# Substitutions in a minibinder against a heme NO-binding protein

The target is a bacterial heme NO-binding domain-containing protein.

Target sequence: MKTQALHIKGTAVLDTMEAIKARAGKEELERIFAHLDEQTREILQPPISPSSWYSCAAFARFLEADIRETAGGNAEELIKRAEIVIAKQLTGIYKIFVKLGSPEFVIRRIAAVHSTYFDGVQIIPEMEGPHSARIQYVGFSREHRIMGFVILGFFKKALEISGAKKVDVHFTVPTEAGEKFCELALLWE

Starting minibinder, 64 residues: NPPKKLPADMSKEELIEFRGRMKANKHKLDKEEYKLYRRMLREVRKQLRERFGYEPPFTEDEAD

Every structure here is a computed model, and every statement about binding is a prediction drawn from such models, with nothing measured.

Step 1. When Asp9Asn is introduced into the starting design, our first baseline, predicted binding holds steady. The substitution takes the charge off a binder loop residue while keeping its size. Neither version settles into a reliable position on the target, so there are no contacts to compare, and Asp9 stays.

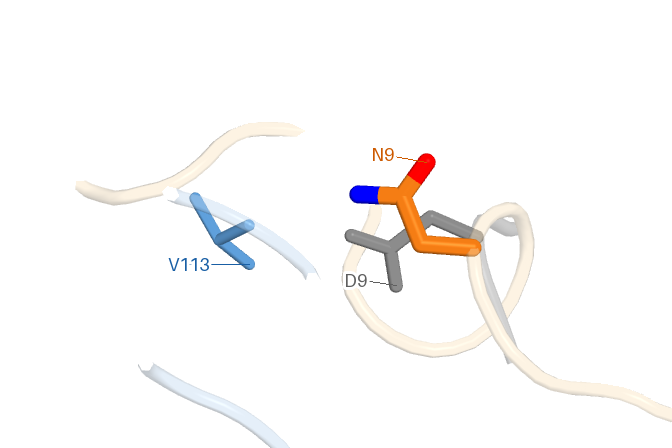
Asp9Asn near target Val113, with the old binder laid onto the new pose, the old side chain in gray, the new one in orange and the target residue in blue. These views use one predicted model apiece and draw its polar contacts as dashes; only those that persist from model to model count as bonds in the text.

Step 2. What Pro7Phe does to predicted binding is improve it. With proline at this position in helix 1 the binder has no well-defined placement; with phenylalanine it docks, the new ring lying against target Phe97. Aromatic packing is a likely reason, though removing a proline may also help the helix. This variant becomes the baseline.

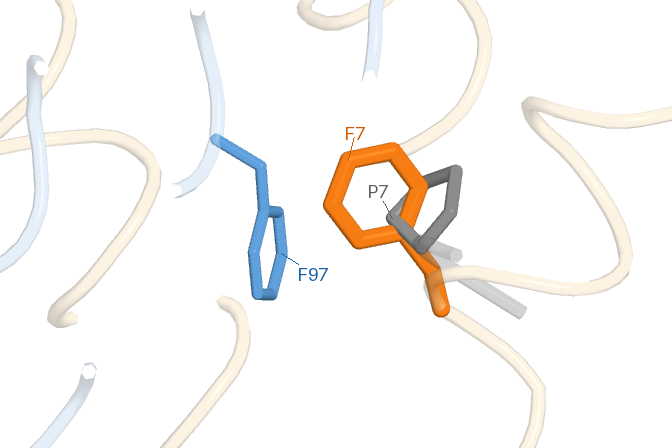
Pro7Phe, shown with target Phe97.

Step 3. The Met10Leu variant is predicted to bind about as well as the baseline. In the loop after helix 1, methionine rests on target Phe105, and leucine keeps that contact while also reaching target Arg109. Elsewhere, binder Lys5 gains a hydrogen bond to target Ser115, and binder Glu14 a salt bridge to target Arg108. These additions bring no clear benefit, and Met10 is kept.

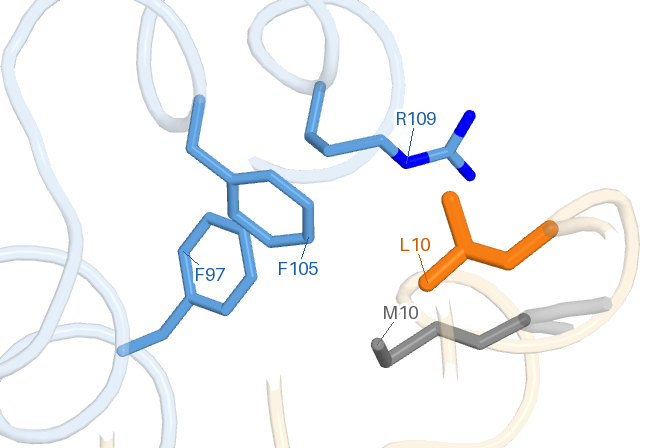
Met10Leu, with target Phe97, Phe105 and Arg109.

Step 4. Following Glu33Ile, the binder is expected to bind far more weakly. Glu33, in helix 3, lies against target Ile96 and forms a salt bridge with target Lys99. Isoleucine could offer nonpolar surface but cannot pair with the lysine, which may be why the variant has no dependable binding mode. The baseline keeps Glu33.

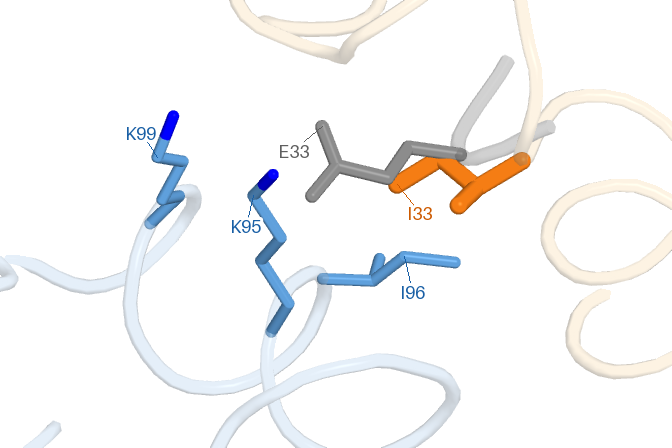
Glu33Ile, with target Lys95, Ile96 and Lys99.

Step 5. Leu29Trp is unfavorable for predicted binding. Leu29 sits in the loop between helices 2 and 3 and contacts target Leu100. With tryptophan there, the placement of the binder becomes uncertain. The indole is plausibly too bulky for a spot that accommodates leucine, and the substitution is dropped.

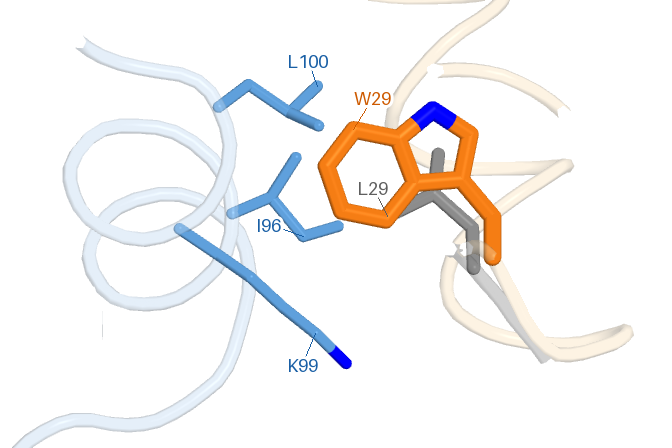
Leu29Trp laid onto the earlier design's pose, with target Ile96, Lys99 and Leu100.

Step 6. With Met40Glu, computed affinity for the target decreases. From helix 3, Met40 reaches into a hydrophobic patch formed by target Ile93, Ile96 and Phe97, whereas the glutamate variant fails to dock convincingly. The likely cost is stripping water from a carboxylate among side chains that cannot compensate for it. Met40 stays.

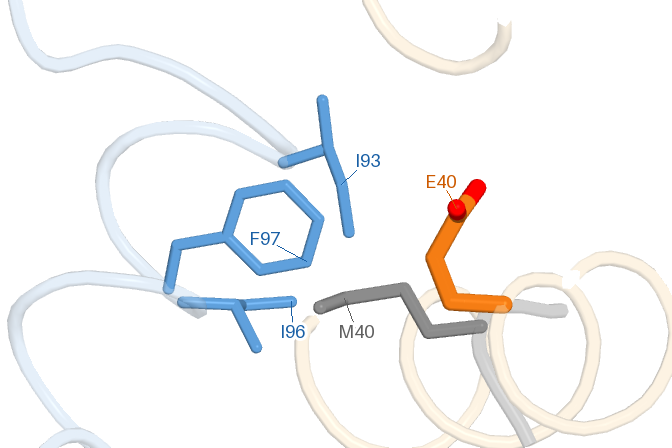
Met40Glu, with target Ile93, Ile96 and Phe97.

Step 7. When Pro2Ile is introduced into the baseline, modelled binding hardly moves. Pro2, in helix 1, only grazes target Tyr94. Isoleucine packs against target Ile93, while binder Arg21 loses its contact with target Ser102. The changes may offset each other, or both may matter little, and the baseline is unchanged.

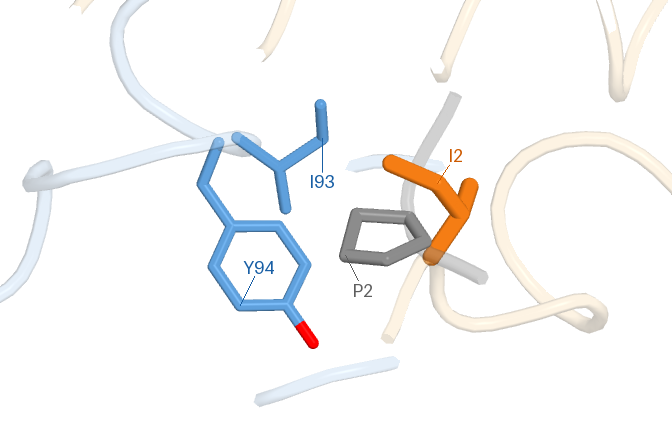
Pro2Ile, with target Ile93 and Tyr94.

Step 8. What Glu14Asp does to predicted binding is essentially nothing. Glu14, in helix 2, makes only a glancing contact with target Arg109. The shorter aspartate lies against target Phe105, as binder Glu17 and Arg21 now do too. Either acid seems acceptable in this setting, and Glu14 is retained.

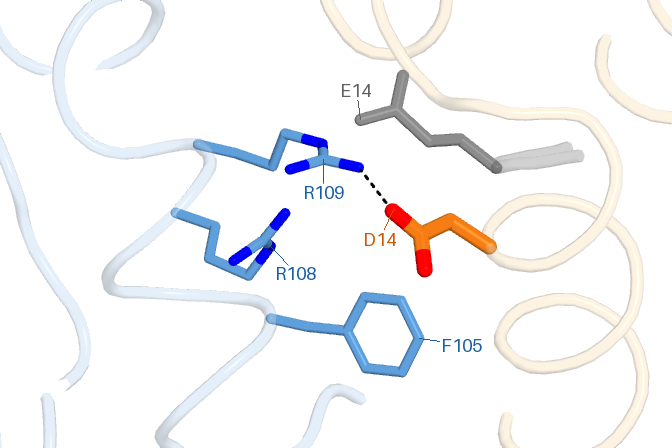
Glu14Asp, with target Phe105, Arg108 and Arg109.

Step 9. The Arg39Met variant binds about as well as the baseline in the model. This helix 3 position just brushes target Ile93 with either side chain, so removing the charge probably changes little at the interface. Binder Pro2 picks up a contact with target Ile93, and binder Met10 with target Phe97, without evident gain. The substitution is not carried forward.

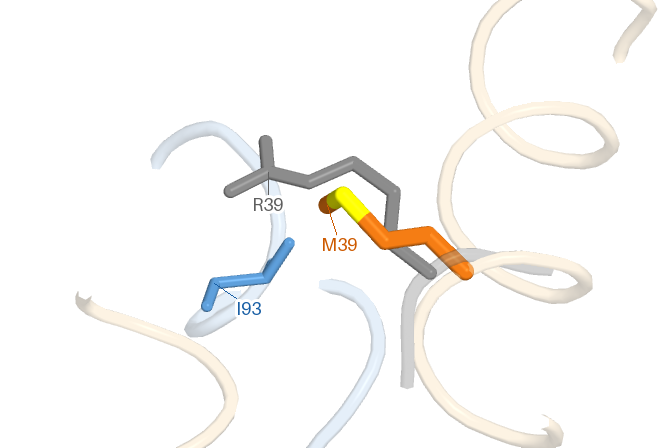
Arg39Met, shown with target Ile93.

Step 10. Following Arg39Tyr, the binder is predicted to hold the target about as strongly as before. The ring, like the arginine, only skims target Ile93, although binder Pro2 now settles against target Tyr94. With charged, aliphatic and aromatic side chains all faring alike, position 39 looks peripheral. Arg39 remains.

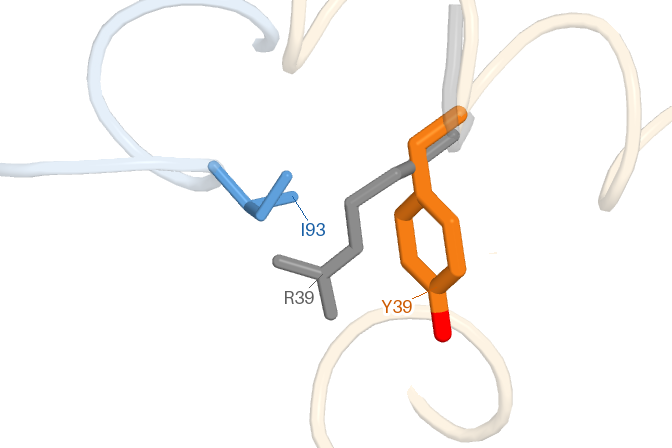
Arg39Tyr, shown with target Ile93.

Step 11. Glu33Asn is computed to be unfavorable for binding. The glutamate's packing against target Ile96 and its salt bridge to target Lys99 give way to a complex with no reliable arrangement. Since both a polar amide and the hydrophobic isoleucine fall short, the position probably needs the negative charge, the reach of glutamate, or both. Glu33 again stays.

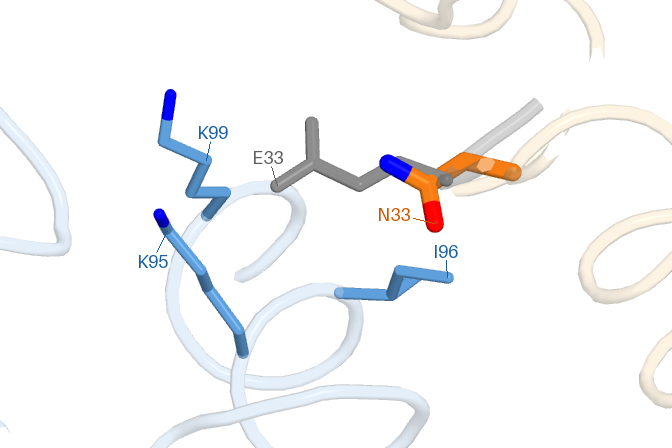
Glu33Asn, with target Lys95, Ile96 and Lys99.

Step 12. With Leu6Arg, affinity is expected to fall. Leu6, in helix 1, nestles against the rings of target Tyr94 and Phe97, but the arginine variant cannot be placed with any certainty. Arginine can stack on aromatic rings, yet this site appears to prefer a compact nonpolar side chain to a long charged one. Leu6 is kept.

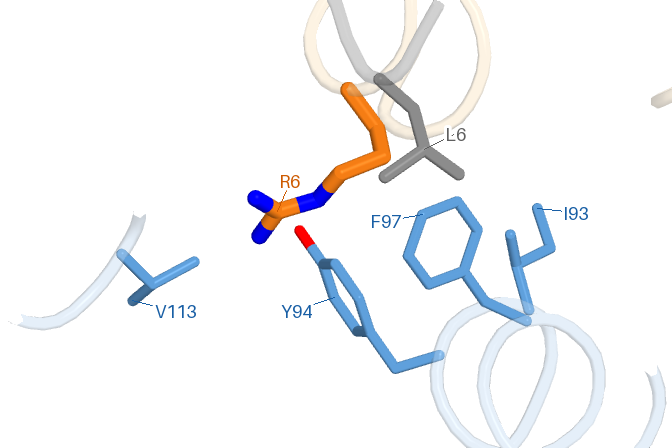
Leu6Arg, with target Ile93, Tyr94, Phe97 and Val113.

Step 13. When Phe18Tyr is introduced into the baseline, predicted binding improves. Phe18, in helix 2, already contacts target Phe97 and Phe105. Tyrosine preserves that packing, extends it to target Gly101 and forms a hydrogen bond to the backbone of Phe97. Binder Pro2 and Met10 also gain contacts, with target Tyr94 and Phe97 respectively. The hydroxyl seems to add a polar anchor at no cost to the ring's fit, and Pro7Phe+Phe18Tyr becomes the baseline.

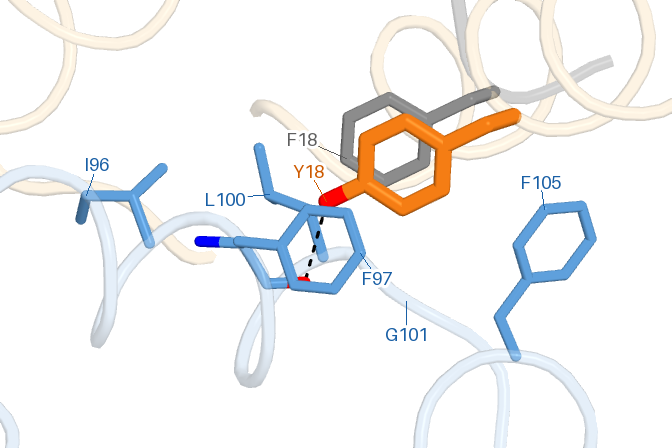
Phe18Tyr, with target Ile96, Phe97, Leu100, Gly101 and Phe105.

Step 14. What Tyr37Asp does to modelled binding is reduce it sharply. Tyr37, in helix 3, touches target Ile96 and Leu100 only lightly, yet the aspartate variant has no well-defined position on the target. Such slight contacts do not explain so large a loss. A charge beside those nonpolar residues may be costly, or the tyrosine may support the binder's own fold. Tyr37 stays.

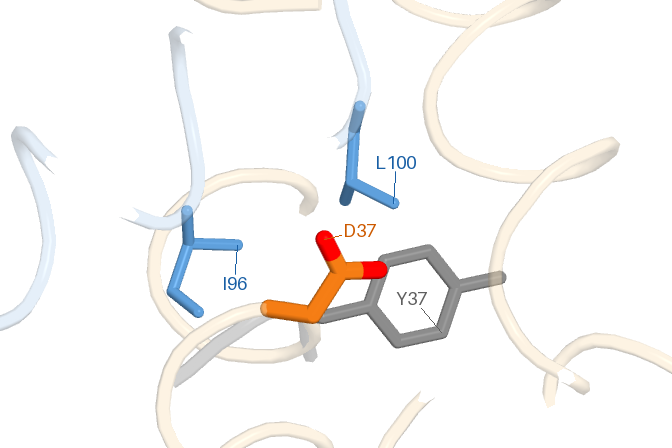
Tyr37Asp laid onto the earlier design's pose, with target Ile96 and Leu100.

Step 15. The Arg21Leu variant is predicted to bind the target far better. Arg21, in helix 2, lies against target Ser102; leucine keeps that contact and adds target Phe105, whose ring probably suits a nonpolar neighbor. The surrounding interface shifts as well. Binder Glu14 gains a salt bridge to target Arg109, and binder Asn25 packs against target Leu100 and hydrogen bonds to its backbone. Meanwhile binder Pro2, Leu29 and Leu36 lose contact with target Tyr94, Ile96 and Gly92 respectively. The benefit may therefore come partly from a better seating of helix 2 as a whole. Leu21 joins the baseline.

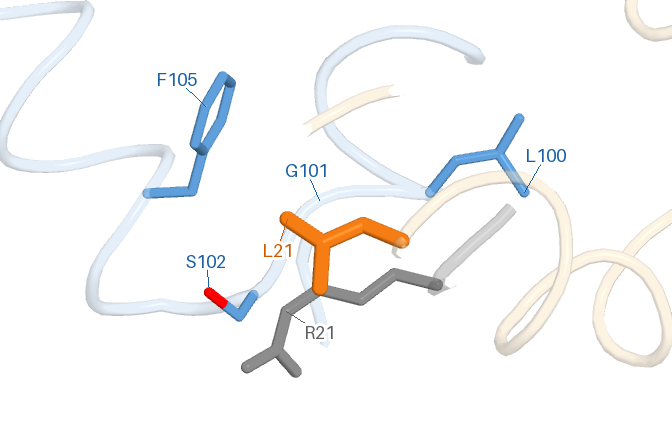
Arg21Leu, with target Leu100, Gly101, Ser102 and Phe105.

Step 16. Following Leu29Val, computed binding is about as strong as before. Valine keeps the loop's contact with target Leu100, binder Asp30 gains a salt bridge to target Lys99, and binder Leu36 meets target Gly92 and Ile93, all without a clear advantage. The position seems to tolerate a smaller aliphatic side chain better than it did the bulky tryptophan. Leu29 is retained.

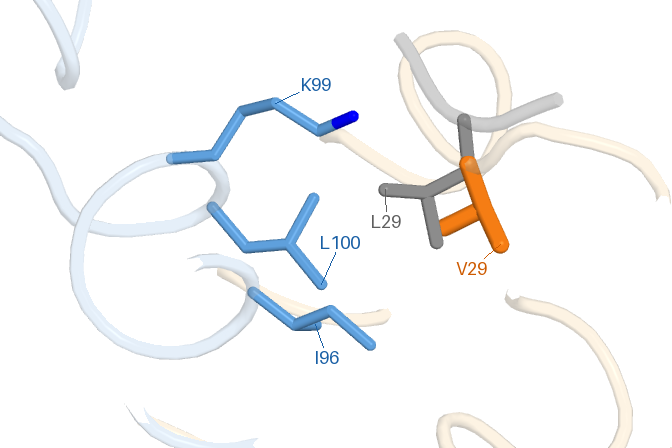
Leu29Val, with target Ile96, Lys99 and Leu100.

The best design overall is Pro7Phe+Phe18Tyr+Arg21Leu, which has a confidently modelled interface and is predicted to bind far better than the start.

Final sequence: NPPKKLFADMSKEELIEYRGLMKANKHKLDKEEYKLYRRMLREVRKQLRERFGYEPPFTEDEAD

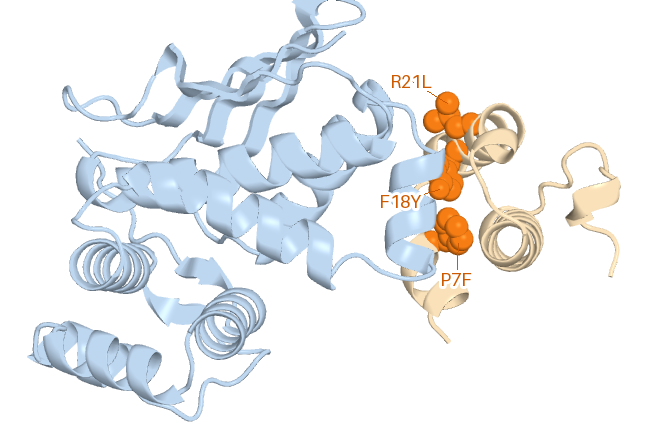
The whole final complex, with the target in pale blue, the binder in pale orange and the side chains from Pro7Phe+Phe18Tyr+Arg21Leu as orange spheres.

The predictions favor a binder that covers the target's hydrophobic helical surface, made of Ile93, Tyr94, Ile96, Phe97, Leu100 and Phe105, with well-fitted nonpolar side chains. Around target Phe97, that means leucine at binder position 6, phenylalanine at 7 and methionine at 40. On helix 2, they favor tyrosine at 18, which combines ring packing with a backbone hydrogen bond, and leucine over arginine at 21, beside target Phe105. Near target Leu100, they favor a modest aliphatic residue at binder position 29 and keeping the tyrosine at 37.

Charge appears useful where it has a partner, most clearly binder Glu33 with target Lys99. In the final model, binder Asp9 and Glu14 also pair with target Arg109, and binder Glu17 with target Arg108, though no step isolates the value of those bridges. The predictions argue against putting charge into the nonpolar contacts at binder positions 6, 37 and 40, adding bulk at 29, or replacing Glu33 with a neutral residue. The substitutions tried at 2, 9, 10, 14 and 39 make little difference, even where they add contacts.